The binder covered a patch of β-sheet and its flanking loops, rich in aromatic and small nonpolar side chains, on a putative Micrococcales enzyme related to lactoylglutathione lyase.

Target sequence: MSAQISYWILYVADTARAVDFFGPVMGWTFSEPGSAGGNHVLESDPWGSIAPLPPGQEPSRAVAAAFAPDDVDAALAQVRKCGGTVVSDQSGDDFYGRWAECIDDQSTHFALFAPAAGVK

Starting design, a helical minibinder of 94 residues: SVEEEIERLIDQLMPLFQPVLQRLAADAAKNGSDSQELFSKIVALQYLLRDEERRKRAAEEAEKVFEKILKKFPDDEDVKEAYRLIKEIKKLSQ

The predicted pose of the binder on its target:
Amino acid sequence: MSAQISYWILYVADTARAVDFFGPVMGWTFSEPGSAGGNHVLESDPWGSIAPLPPGQEPSRAVAAAFAPDDVDAALAQVRKCGGTVVSDQSGDDFYGRWAECIDDQSTHFALFAPAAGVK
Amino acid sequence: SVEEEIERLIDQLMPLFQPVLQRLAADAAKNGSDSQELFSKIVALQYLLRDEERRKRAAEEAEKVFEKILKKFPDDEDVKEAYRLIKEIKKLSQ
């Protein structure tokens, strides 16, 4: 077996707003904030959290995290409903699948991904 | 078997994708280059290389992707080793 990721962190400007955004978008629920101010994502495997950006730092303009929801169309609808932006949506590629670049309501860049139909 | 060898090579390759993805995200953030597109292709290739039916084409596509990455980061040891493994997987998938 190969090594597995044991932990991940998504850095956001405000964690309470991120909980309200990523909860509906990803179907996540969260722990109470820890002493460092972050919230663990209870559904994640590997275990991960949303955490506040260090003071004075702005979100990266690059996508560094991609998530694979069961239904990308439903997740994109929630992105728009929750005040986010769908920057691009490369849907329908028979080989590479679906890649949608999004921004939340706090300038956090992320992507939604689904493999092409039939890819195991 | 050939399939067991291919799977072993893929197992060695997959951990190398993580530092390469980090390098691409950092480059996209700093320079606004095509590194974001290359990032997205690697995410997909992680699935495609594991799919036996698509593996031959996935290895060919991975080679093209990593040729571009190697031009950006010619001295990156993780990029060089990933490229070497991709070429072996491609050869065995022929």

The binder's second helix lay across the target's Tyr96, Trp99 and Phe113. Its first helix reached the target loop around Arg61, and its third met the target's Phe95 and Val119. Nothing was measured in a lab: every structure and outcome here was computed.

## Candidate 1: Q36M, L48A

With Q36M and L48A, the complex was predicted to be far less stable. The binder's Gln36 had hydrogen-bonded to the backbone of target Val63, while its Leu48 had rested against target Phe95 and Val119. The mutant could not be placed reliably, and neither mutation could be blamed alone.

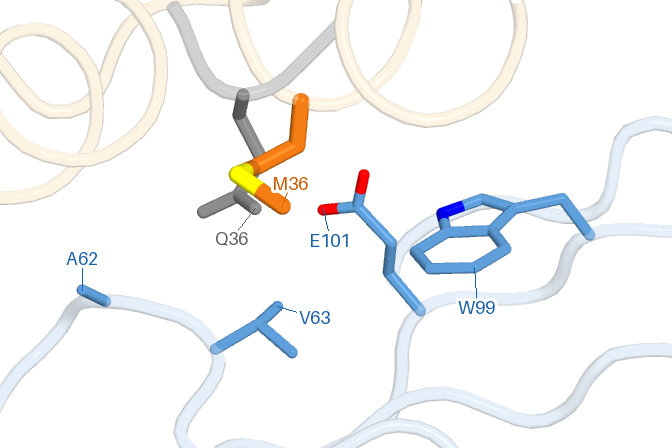
Q36M beside target Val63 and Trp99, with the old side chain gray, the new one orange and target residues blue. These views use one predicted model apiece and draw its polar contacts as dashes; some don't hold up in repeat predictions, and the text doesn't count them.

## Candidate 2: A29D

Tighter binding was computed for A29D, which was carried forward. In the first helix, Ala29 had offered target Arg61 only a backbone hydrogen bond. Aspartate kept it, added a salt bridge and a bond to that arginine's backbone, and touched target Ser60. Pairing opposite charges probably outweighed the loss of binder Lys30's bond to the same arginine.

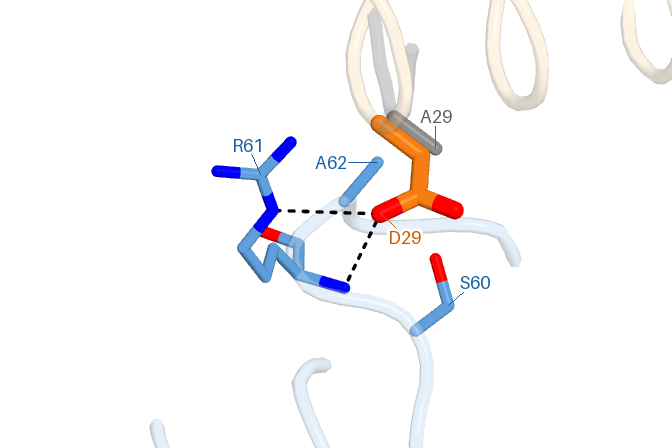
A29D beside target Ser60 and Arg61.

## Candidate 3: Y47F

With the binder carrying Y47F, predicted affinity held about steady, so tyrosine stayed. Either ring lay against target Phe113 and Pro115, suggesting that the hydroxyl contributed little.

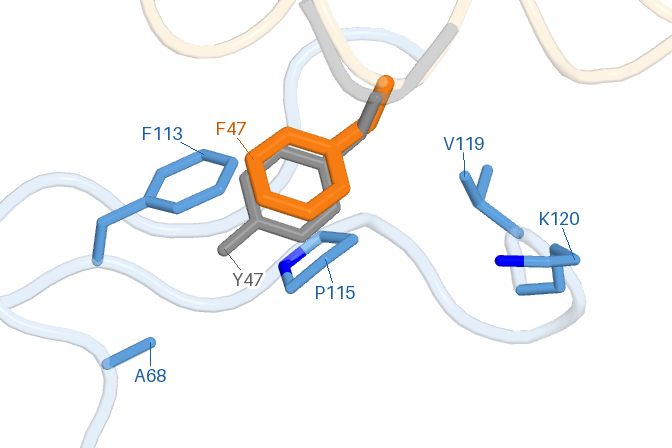
Y47F near target Phe113 and Pro115.

## Candidate 4: A44V

The A44V form was predicted to perform worse than the best design so far. Midway along the second helix, alanine had fitted against target Tyr96 and Phe113. Valine kept the former but traded the latter for target Trp99, perhaps because its branched side chain needed more room.

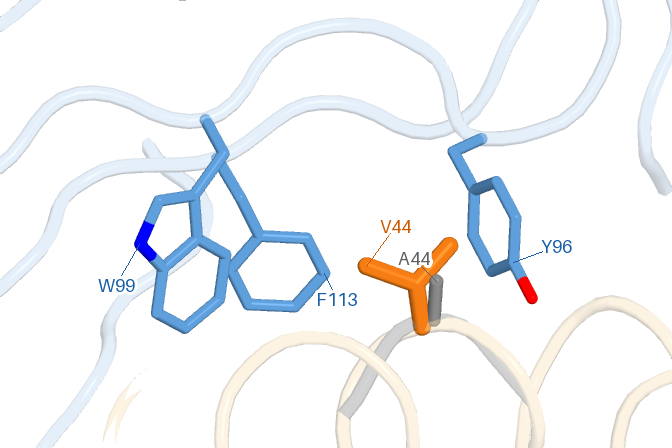
A44V among target Tyr96, Trp99 and Phe113.

## Candidate 5: L45M

The L45M variant showed poorer modelled binding. Both side chains reached from the second helix to target Tyr96, so the contacts did not explain the decline.

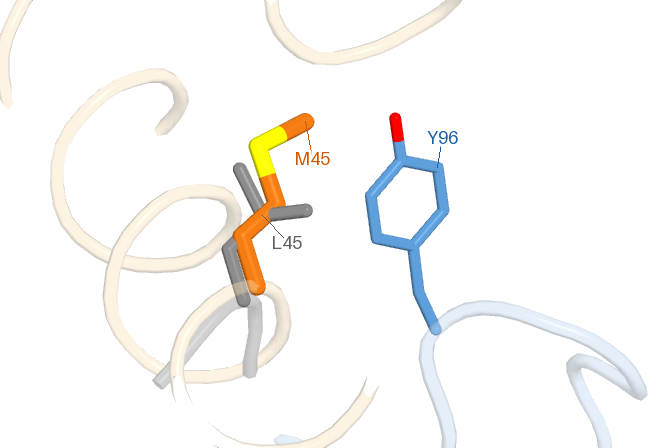
L45M beside target Tyr96.

## Candidate 6: L48D

Once the binder acquired L48D, the modelled complex was far less stable. Aspartate still met target Phe95 but lost target Val119. Placing a charge among nonpolar groups probably cost more than was gained elsewhere, including a salt bridge from binder Glu53 to target Lys120.

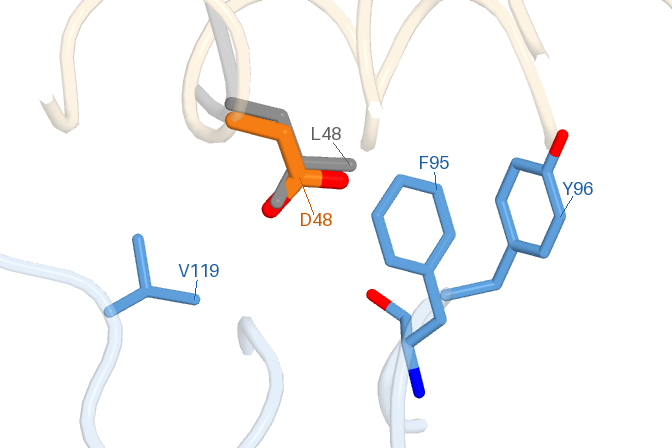
L48D near target Phe95 and Val119.

## Candidate 7: A28I, V43W, R54M

For A28I, V43W and R54M together, computed binding was much weaker. Binder Ala28 had only grazed target Ala62, but binder Val43 had sat on target Trp99 and Phe113, and binder Arg54 had bonded to target Gly118's backbone. Tryptophan may have crowded the sheet, though no dependable structure emerged to show it.

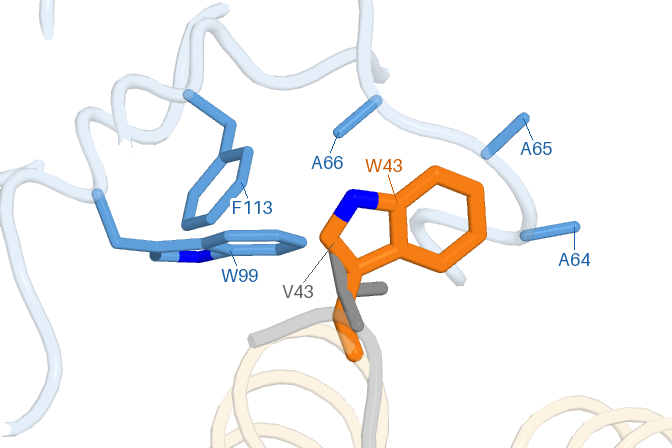
V43W facing target Ala66, Trp99 and Phe113.

## Candidate 8: D29P, E61W

When the binder carried D29P and E61W, its expected affinity fell sharply, and its placement became uncertain. The mutations removed the carboxylates that had paired with target Arg61 and hydrogen-bonded to target Tyr96, respectively. Proline may also have distorted the first helix.

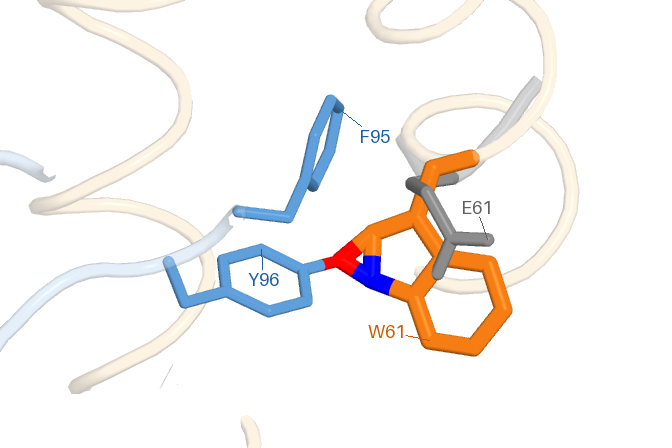
E61W beside target Phe95 and Tyr96.

## Candidate 9: A58Y

The A58Y form fared worse in prediction than the best design so far. In the third helix, alanine had scarcely reached target Phe95. Tyrosine pressed against that residue and bonded to its backbone, but binder Leu48 lost its hold there, suggesting that one contact displaced a more useful one.

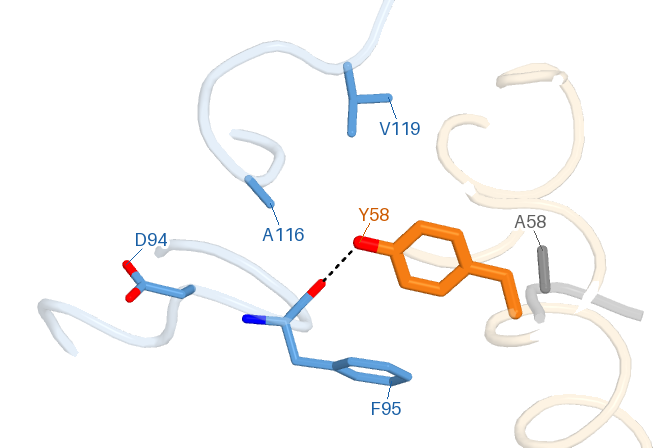
A58Y near target Asp94 and Phe95.

## Candidate 10: Q36T

The Q36T variant showed poorer predicted binding. Threonine, early in the second helix, merely brushed target Trp99 and Glu101, apparently too short to reach target Val63's backbone as glutamine had. Binder Asp29 also lost its salt bridge to target Arg61.

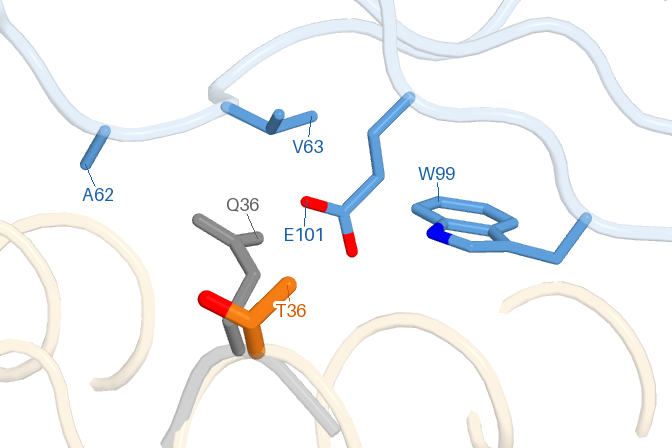
Q36T among target Val63, Trp99 and Glu101.

## Candidate 11: R54D

With R54D, the complex was expected to be less stable. Arginine had stretched from the third helix to bond with target Gly118's backbone and lie along target Val119. Aspartate hardly reached the target, plausibly because it is short and poorly suited to nonpolar neighbours.

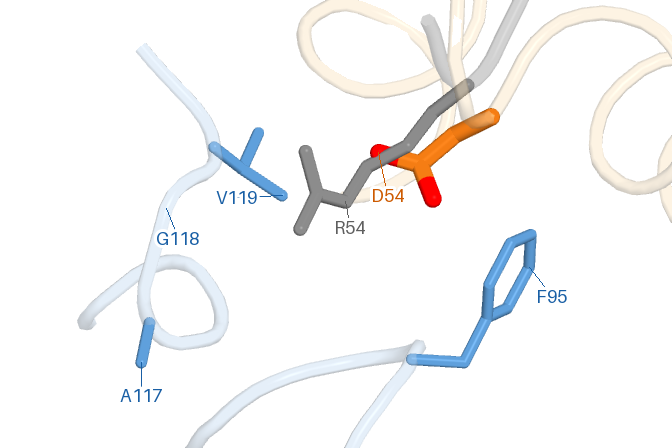
R54D near target Phe95, Gly118 and Val119.

## Candidate 12: S40K

Computed binding tightened with S40K, which joined A29D in the best design so far. Like serine, lysine lay against target Trp99, but its longer chain also delivered a hydrogen bond to target Gln90. That reach probably helped, as may new contacts from binder Gln18 to target Ile5 and binder Val43 to target Ala66.

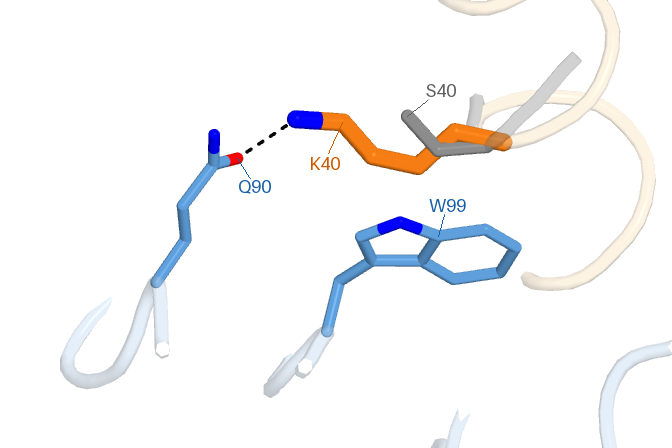
S40K beside target Gln90 and Trp99.

## Candidate 13: L48Y

With L48Y in the binder, predicted affinity fell. Tyrosine kept leucine's partners and added hydrogen bonds to the target backbone at Phe95, Tyr96 and Ala116. However, binder Tyr47 left target Pro115, and binder Asp51 lost its bond to target Lys120. The larger ring seemed to gain contacts at its neighbours' expense.

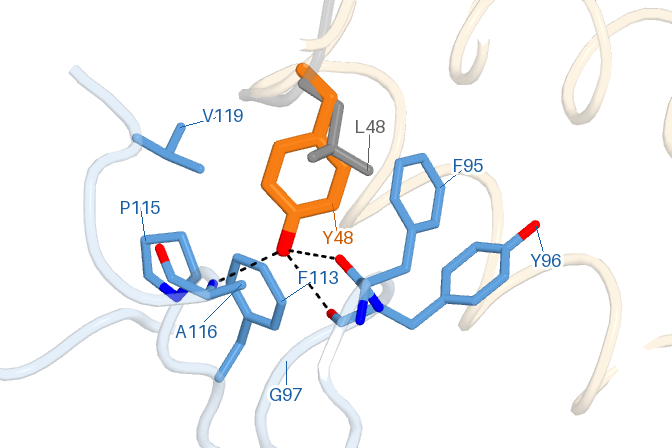
L48Y among target Phe95, Tyr96, Pro115 and Ala116.

## Candidate 14: F39Y, K40H, L45G

The form with F39Y, K40H and L45G was modelled as worse than the best design so far. Binder Tyr39 exchanged packing against target Ala64 for a bond to its backbone, and binder His40 bonded to target Tyr96's backbone instead of target Gln90. Glycine gave up leucine's contact with target Tyr96 and may have loosened the second helix. The individual effects could not be separated.

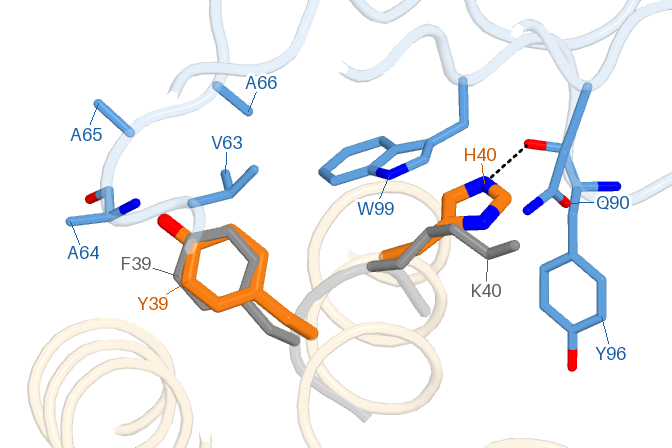
F39Y and K40H near target Ala64, Gln90, Tyr96 and Trp99.

## Candidate 15: V43F, R54F

The variant with V43F and R54F showed better predicted binding, and both mutations were kept. Binder Phe43 met the same target residues as valine (Ala66, Trp99 and Phe113) with a broader surface. Binder Phe54 gave up arginine's bonds to the target backbone and settled against target Phe95, Gly118 and Val119, while binder Leu48 lost touch with that valine. Fuller nonpolar packing was a likely cause, but neither ring was tested alone.

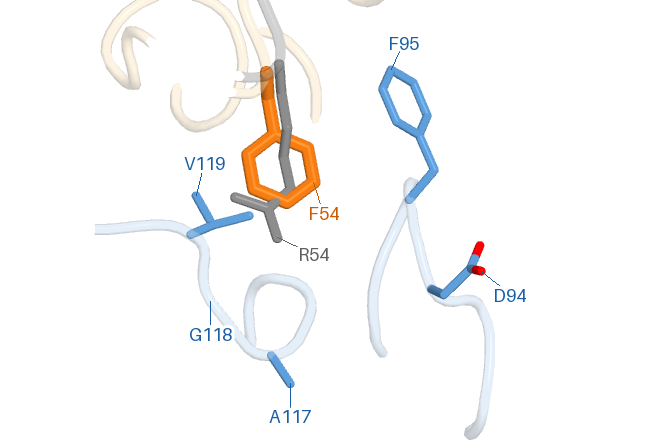
R54F beside target Phe95, Gly118 and Val119.

## Candidate 16: K41Y, L48P, E61A

After the binder acquired K41Y, L48P and E61A, the predicted complex was far less stable, with no trustworthy arrangement. The original side chains had together held target Phe95 and Tyr96. Weakening that grip, or breaking the second helix with proline, could have been responsible.

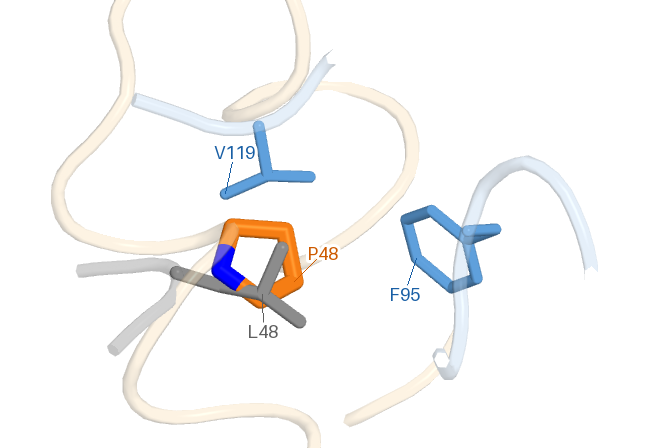
L48P near target Phe95 and Val119.

## Candidate 17: R50K, V65L, D78L

For R50K, V65L and D78L, computed binding was tighter, and all three were retained. Binder positions 50 and 78 made no lasting target contact before or after, and position 65 only skimmed target Tyr96 either way. The contacts left this gain unexplained.

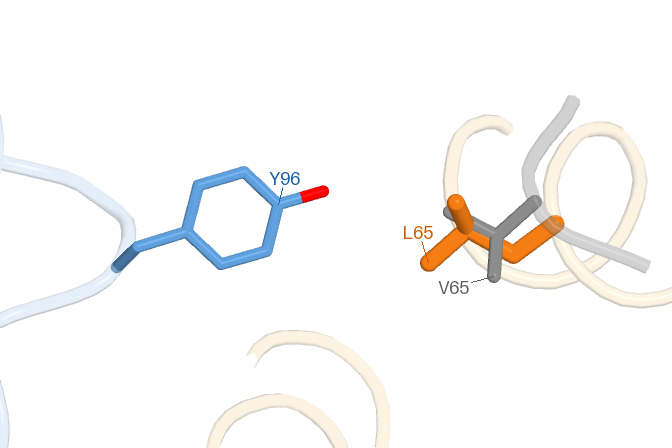
V65L near target Tyr96.

## Candidate 18: Q36Y

When the binder carried Q36Y, its predicted affinity dropped steeply. Tyrosine hydrogen-bonded to target Trp99 and Glu101 instead of target Val63's backbone. Binder Asp29 also lost its contact with target Ser60 and its backbone-mediated bonds with target Arg61, suggesting that the ring shifted the binder against that loop.

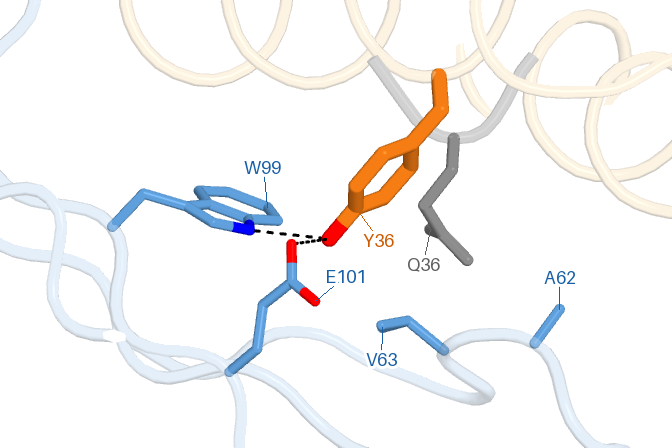
Q36Y among target Val63, Trp99 and Glu101.

## Candidate 19: K41M, Y47L, L48F

The form with K41M, Y47L and L48F was predicted to perform far worse than the best design so far. These second-helix positions had touched target Tyr96, Phe113 and Phe95, respectively. The replacements were all nonpolar, so shape may have mattered, but the modelled complex was too uncertain to tell.

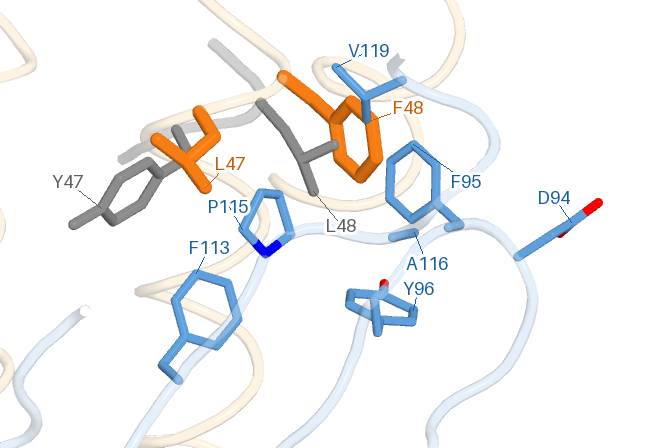
L48F and Y47L near target Phe95, Phe113 and Pro115.

## What the target wanted

Candidate 17 was the best overall, with far better predicted binding than the start. It carried A29D, S40K, V43F, R50K, R54F, V65L and D78L.

Final sequence: SVEEEIERLIDQLMPLFQPVLQRLAADADKNGSDSQELFKKIFALQYLLKDEEFRKRAAEEAEKLFEKILKKFPDDELVKEAYRLIKEIKKLSQ

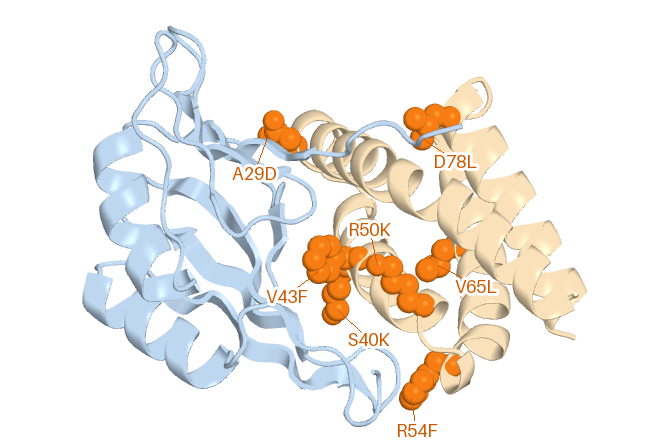
The whole final complex, with the target pale blue, the binder pale orange and side chains that differ from the start as orange spheres.

The predictions favored a closely fitted nonpolar centre. Aromatic rings at binder positions 39, 43 and 47 covered the sheet around target Trp99 and Phe113, with a small alanine at binder position 44. Around target Phe95 and Tyr96, the preferred binder had leucines at 45 and 48, phenylalanine at 54 and a hydrogen-bonding glutamate at 61, although the evidence for positions 39, 43 and 61, and for the ring at 54, came only from combined mutations.

At the rim, they favored polar side chains of suitable reach: the binder's Asp29 for target Arg61, its Gln36 for target Val63's backbone, and its Lys40 for target Gln90. They disfavored aspartate at binder positions 48 and 54, valine at 44, methionine at 45, threonine at 36, and tyrosine at 36, 48 or 58, where new hydrogen bonds came at the cost of established contacts.